Researcher: The target is the bulb-type lectin domain of comitin from Dictyostelium discoideum.

Target sequence: MELLRQGEHLHSTSRSTLESKCRKYKLIMQNDGNLVLYIGSLKSQSDEYCLWSSASCGKGHGPYRLSMQEDGNLVIYDSRNSAIWASGTMGHGVRGHYSMKLRSSGQIVVYDKYKQILYSSKP

Starting minibinder: MSREEEKAELRRQMRALKRQIRAAVARSGWPDALAELFRGVDVMGGLGNAGIYRELRERAKKHPPSPEIQSLVAQKRAAKERLVALF

The two are predicted to dock like this:
């Protein structure tokens, strides 16, 4: 599954991963609070294979969840519902069907209703 | 050389560059907090968190990275790009 739809979550404790359609890229909501994009196998979660992260390791208290929110923001919450990272896209674009996708180009993006890109892990 | 052997060689290069970068940062005279912030960004290899990037940029104005650090980071990024291309 390469898509996180509005109202859906990844949880650090279960169903923590997305995989690109090409299957090369994997996004994981980790138990240390970091959201990390890897190339290759998740069993080898080494620096060499890390392409991007939210840089939120060690913030807040686990477990964590990644939420694609109805307001257009993509947010990591800790166990106390404190936001430890966000895409910063609240209220951007056109409401209705926000989504986050792990693209086969090796990037994560947040889309609005009309597939306008609101956030990208690559410039 | 096989694709798996090439991946292993690139991983060895990246680990060696990581050690060299850490040593160069330690010699740079950077405050410990700035050095730790830089290590976090270097591990990610890119724009992971806009707030951390902005903070690093502001602090680095007073303590810019040396040409040695810049060169090592560029070499490590190039090695990562080559490694990614093998998947």
């Amino acid at each position: 599954m390469e898509l996180l739809r509005q109202g859906e979550h990844l949880h650090s404790t279960s169903r923590s991963t997305l995989e690109s359609k090409c299957r090369k890229y994997k996004l994981i909501m980790q138990n240390d609070g970091n959201l990390v994009l890897y190339i290759g196998s998740l069993k080898s979660q080494s620096d060499e294979y890390c392409l991007w992260s939210s840089a939120s390791c060690g913030k807040g208290h686990g477990p964590y969840r990644l939420s694609m929110q109805e307001d257009g923001n993509l947010v990591i919450y800790d166990s106390r519902n404190s936001a430890i990272w966000a895409s910063g896209t609240m209220g951007h674009g056109v409401r209705g069907h926000y989504s986050m996708k792990l693209r086969s180009s090796g990037q994560i993006v947040v889309y609005d209703k009309y597939k306008q890109i609101l956030y990208s892990s690559k410039p | 050389m096989s694709r798996e052997e090439e991946k292993a060689e690139l991983r060895r290069q990246m680990r060696a560059l990581k050690r060299q970068i850490r040593a160069a940062v330690a010699r740079s005279g950077w405050p410990d907090a700035l050095a730790e912030l830089f290590r976090g960004v270097d591990v990610m290899g890119g724009l992971g968190n806009a707030g951390i990037y902005r903070e690093l940029r502001e602090r680095a104005k007073k303590h810019p990275p040396s040409p040695e650090i810049q060169s090592l980071v560029a070499q490590k990024r190039a090695a990562k790009e080559r490694l990614v291309a093998l998947f």

Modeller: All structures and binding outcomes here are computed predictions, not laboratory measurements.

Researcher: What about R to Y at binder position 11, M to H at 44 and L to K at 83?

Modeller: R11 and L83 rest against target E48 and Y49, R11 salt-bridging E48, while M44 touches target S53 and A55. Predicted affinity falls sharply, and no reliable complex emerges to show which mutation is responsible.

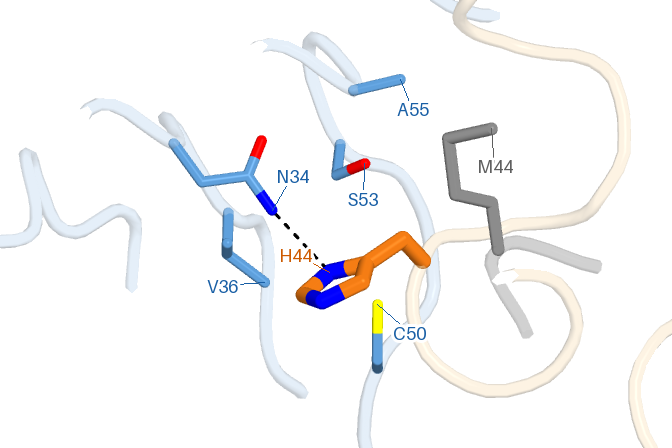
M to H at position 44 near target S53 and A55, with the old side chain gray, the new orange and target residues blue. Only one of the repeated predictions is pictured each time, with dashes for its possible hydrogen bonds; the discussion ignores those that don't recur across predictions.

Researcher: And N to Q at position 49 with I to Q at 52?

Modeller: Both original residues graze the target around A55. Computed binding holds level. Q49 hydrogen-bonds to the target's C50 and L51 backbone, and Q52 to its S53, perhaps merely replacing bonds to water.

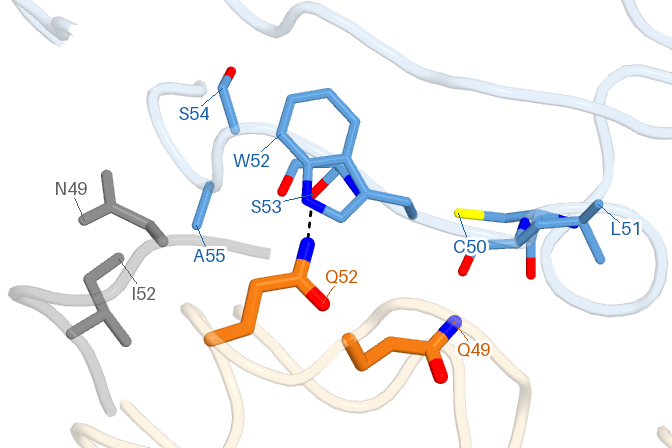
N to Q at position 49 and I to Q at 52, beside target C50 through A55.

Researcher: K to I at position 18, V to G at 43 and A to S at 50?

Modeller: K18 salt-bridges target D47, V43 leans on it, and A50 has no steady partner. This variant comes out far behind in the prediction, with no dependable placement. Stripping both contacts from D47 may hurt, and glycine could loosen helix 2.

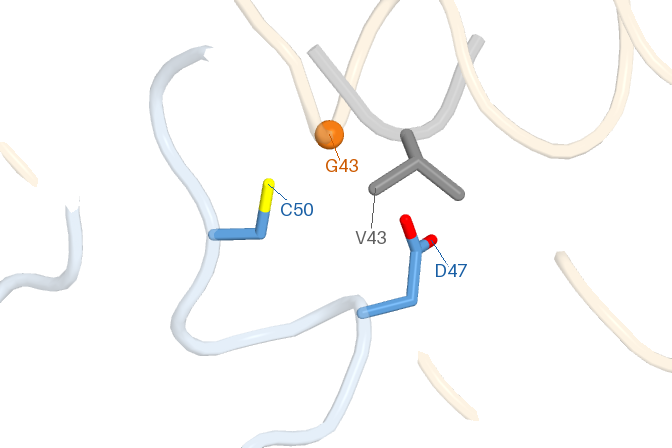
V to G at position 43, near target D47 and C50.

Researcher: R to I at position 11 with F to M at 87?

Modeller: R11 meets target E48 and Y49; F87 covers target I39, G40 and Y49. Computed binding goes down, and the binder's placement is uncertain. One possibility is that methionine cannot replace the ring's broad surface.

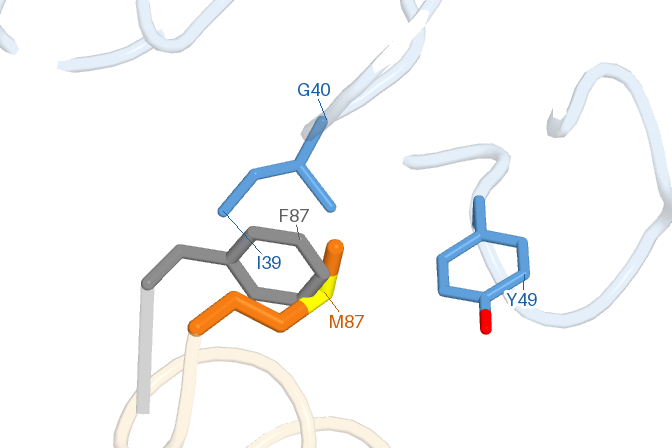
F to M at position 87, near target I39, G40 and Y49.

Researcher: N to Q at position 49 alone?

Modeller: N49 skims target S53 through A55 and W85. Predicted affinity is essentially unchanged. Q49 now bonds to the target's S121 and K122 backbone, and its varying partners suggest it is no anchor.

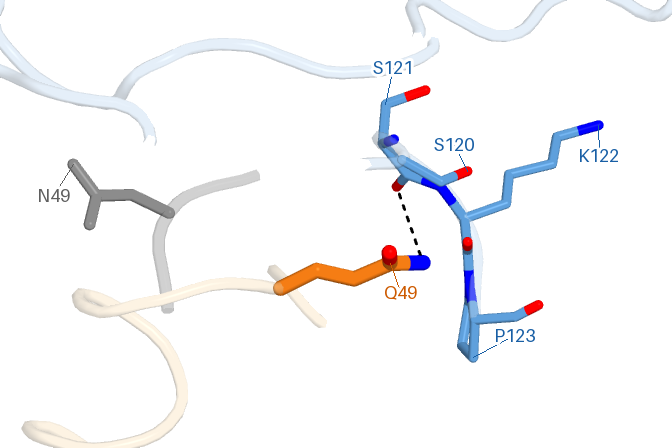
N to Q at position 49, near target S120 through P123.

Researcher: R to I at position 11 with M to L at 44?

Modeller: R11 contacts target E48 and Y49, and M44 target S53 and A55. The pair is expected to enhance affinity and becomes the running best. The binder shifts: I11 keeps both partners without the salt bridge, L44 has no steady contact, and binder L83 loses its packing. These contacts don't explain the gain.

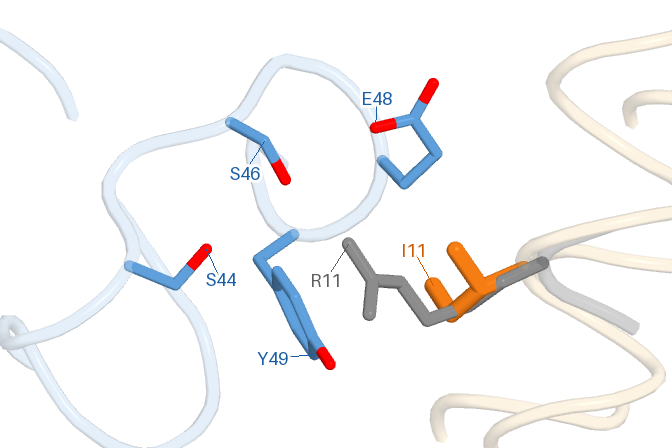
R to I at position 11, near target E48 and Y49.

Researcher: From there, M to R at position 14?

Modeller: M14 lies against target E48. Predicted affinity falls steeply, leaving no trustworthy arrangement. Despite the nearby negative charge, this spot may need nonpolar packing.

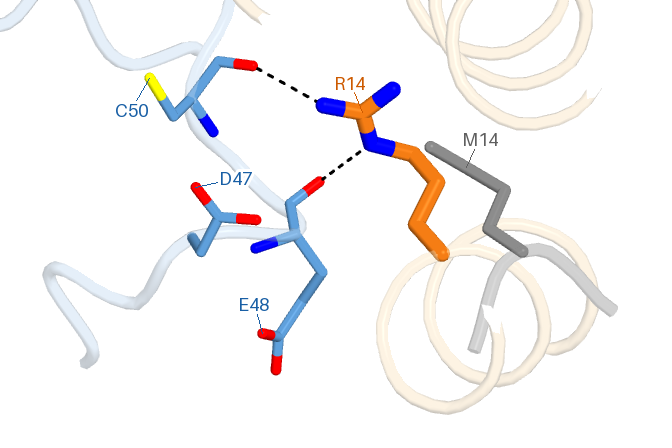
M to R at position 14, near target D47, E48 and C50.

Researcher: I to Q at position 52 by itself?

Modeller: I52 brushes target A55. The variant comes out about even in the prediction. Q52 only skims target S54 and A55, and although a shift brings binder L44 onto target S53 and A55, that apparently adds little.

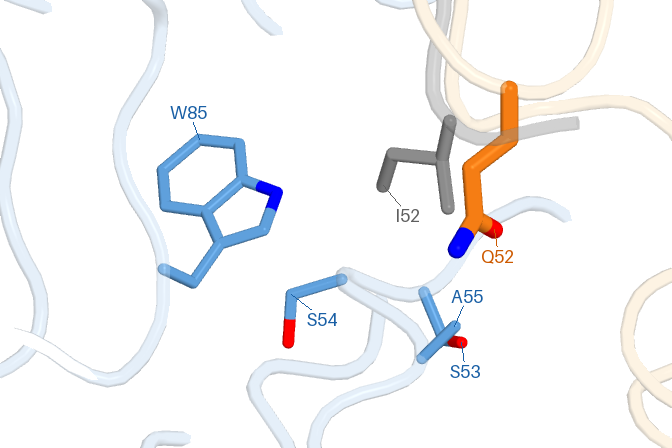
I to Q at position 52, near target S54 and A55.

Researcher: G to Q at position 40 together with I to Q at 52?

Modeller: Binder G40 has no regular partner, and I52 grazes target A55. Computed binding goes up slightly, so both carry forward. In the shifted complex, Q52 rests on A55, binder K18 salt-bridges target E48, and binder L44 meets target W52. Since the mutation at 52 alone is neutral, Q40 may help without steady contact, perhaps by stabilizing helix 2.

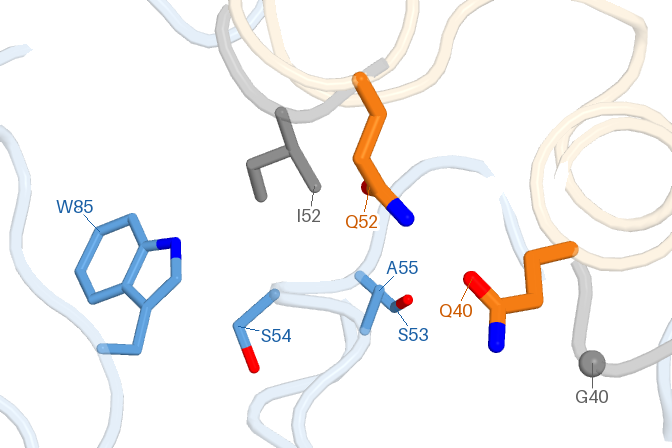
G to Q at position 40 and I to Q at 52, with target S53 through A55.

Researcher: E to Q at position 36, L to M at 44 and N to Q at 49?

Modeller: E36 makes no lasting contact, L44 touches target W52 and S53, and N49 skims that region. Predicted affinity rises a little, making this the running best. M44 additionally reaches target L51, Q36 stays free, and Q49 grazes target S121. Methionine's reach may help, but its contribution isn't isolated.

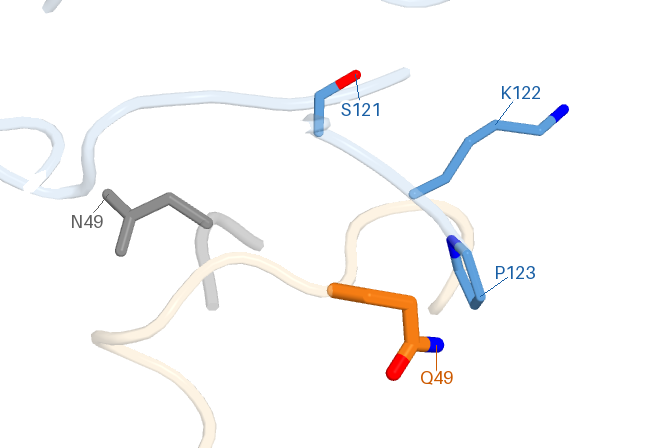
N to Q at position 49, near target S121 through P123.

Researcher: M to N at position 14 and M to Q at 44?

Modeller: M14 presses against target E48, and M44 spans target L51 through S53. The pair is predicted to diminish binding greatly. Those contacts persist, and Q44 adds hydrogen bonds to S53. Burying polar amides in place of methionines may cost more than the bonds repay.

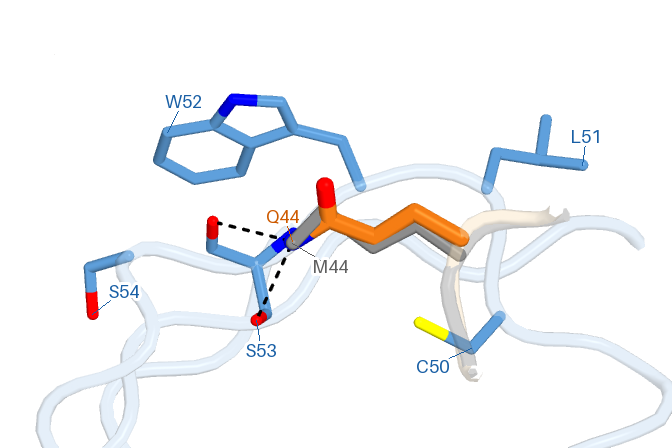
M to Q at position 44, beside target C50 through S54.

Researcher: A to S at position 50?

Modeller: Binder A50 has no consistent contact. Computed binding hardly moves. Serine also finds no partner, which may explain the indifference despite a shift of the binder.

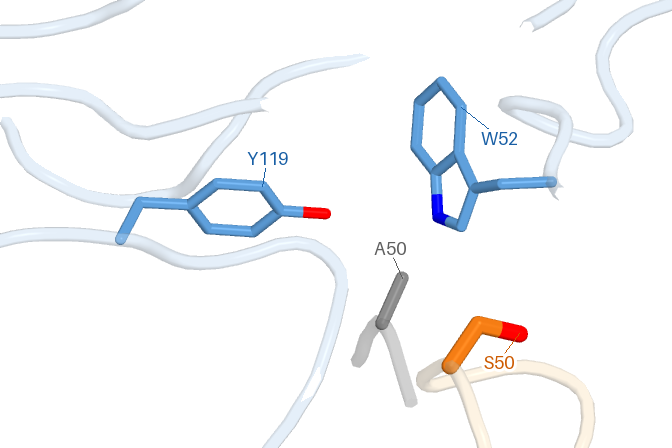
A to S at position 50, with target W52 and Y119.

Researcher: M to N at position 44 and Q to V at 52?

Modeller: M44 covers target L51 through S53, and Q52 bonds to the S53 backbone. This probably comes out behind in the prediction. N44 hydrogen-bonds to S53 without the packing, and V52 just brushes target A55; the shorter side chains may reach too little surface.

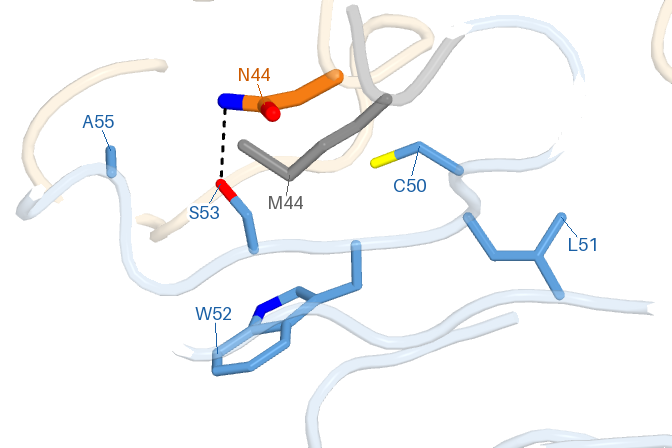
M to N at position 44, near target L51, W52 and S53.

Researcher: L to F at position 83?

Modeller: L83 now scarcely reaches target E48. The mutation is predicted to boost binding and joins the running best. F83 settles against target Y49, while binder K18 loses its bridge to E48. The larger aromatic side chain plausibly fits the tyrosine better.

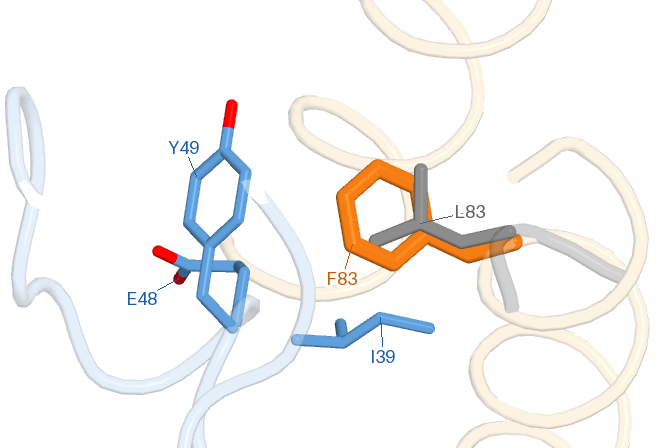
L to F at position 83, near target I39, E48 and Y49.

Researcher: I to R at position 11, Q to M at 52 and K to R at 80?

Modeller: I11 touches target E48 and Y49, and Q52 bonds to the target's S54 backbone. K80 meets E48 and the target's C50 backbone. The combination is expected to reduce affinity. R11 salt-bridges E48, M52 meets target S121, and R80 bonds to the target backbone at D47, E48 and C50. However, the binder shifts and its R15 loses a bridge to E48, so the arginines may compete.

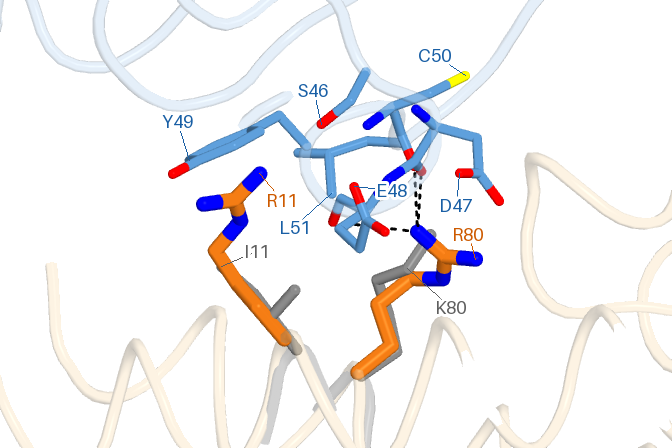
I to R at position 11 and K to R at 80, beside target S46 through L51.

Researcher: K to H at position 80 and V to F at 84?

Modeller: K80 contacts target E48 and C50, while V84 sits against target I39. Computed binding goes down sharply, with no credible docked structure. Histidine may miss the backbone bond to C50, or phenylalanine may crowd I39.

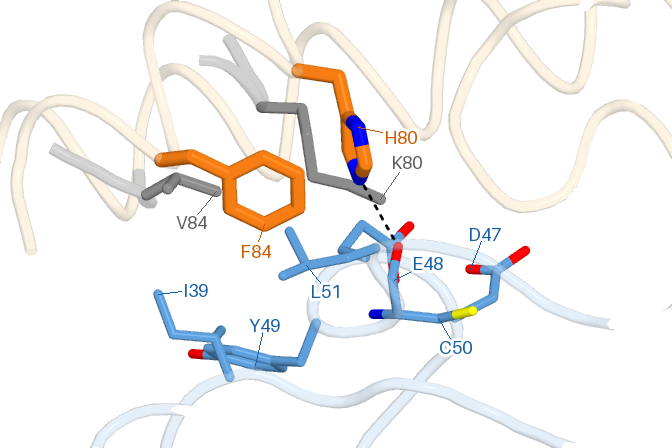
K to H at position 80 and V to F at 84, near target I39, E48 and C50.

Researcher: Q to M at position 52, K to R at 80 and F to L at 83?

Modeller: Q52 and K80 bond to the target backbone at S54 and C50 respectively, and F83 touches target Y49. Predicted affinity falls. The binder moves, leaving M52 against target A55, R80 against target L51 and L83 against Y49. Losing the hydrogen bonds, the ring or both could be responsible.

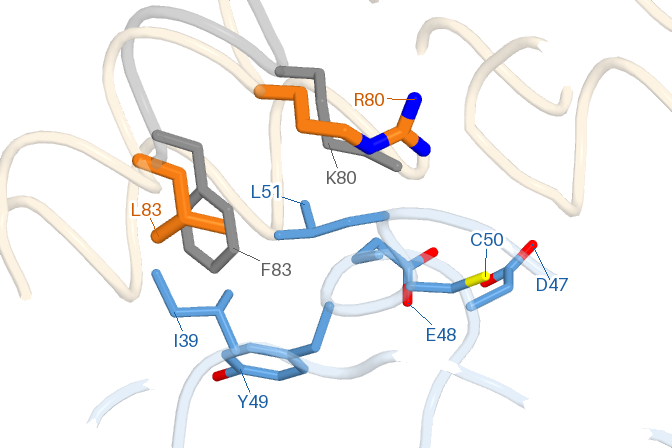
K to R at position 80 and F to L at 83, near target Y49, C50 and L51.

Researcher: Which design leads overall?

Modeller: The variant that adds F83, also carrying I11, Q36, Q40, Q49 and Q52, comes out far ahead of the start in the prediction. Its interface is modelled with moderate confidence.

Its sequence: MSREEEKAELIRQMRALKRQIRAAVARSGWPDALAQLFRQVDVMGGLGQAGQYRELRERAKKHPPSPEIQSLVAQKRAAKERFVALF

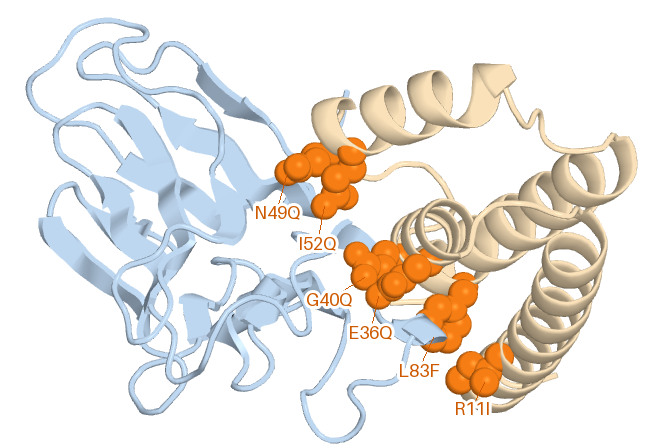
The whole complex, target pale blue and binder pale orange, with side chains differing from the start as orange spheres.

Researcher: What does this target want from a binder?

Modeller: The predictions favor nonpolar packing around target E48, Y49 and I39, supplied by binder I11, M14, F83, V84 and F87. Single mutations support methionine over arginine at 14 and phenylalanine over leucine at 83; the other preferences are less certain.

Around that patch, the favored design pairs binder R15 and K18 with target E48 and D47, and bonds binder K80 and Q52 to the target backbone. Binder V43 and M44 cover target D47 and C50 through S53.

The predictions disfavor combinations that put polar residues at binder positions 14 or 44, replace K80, enlarge V84, remove the F87 ring or strip K18 and V43. Extra hydrogen bonds alone do not reliably raise predicted affinity.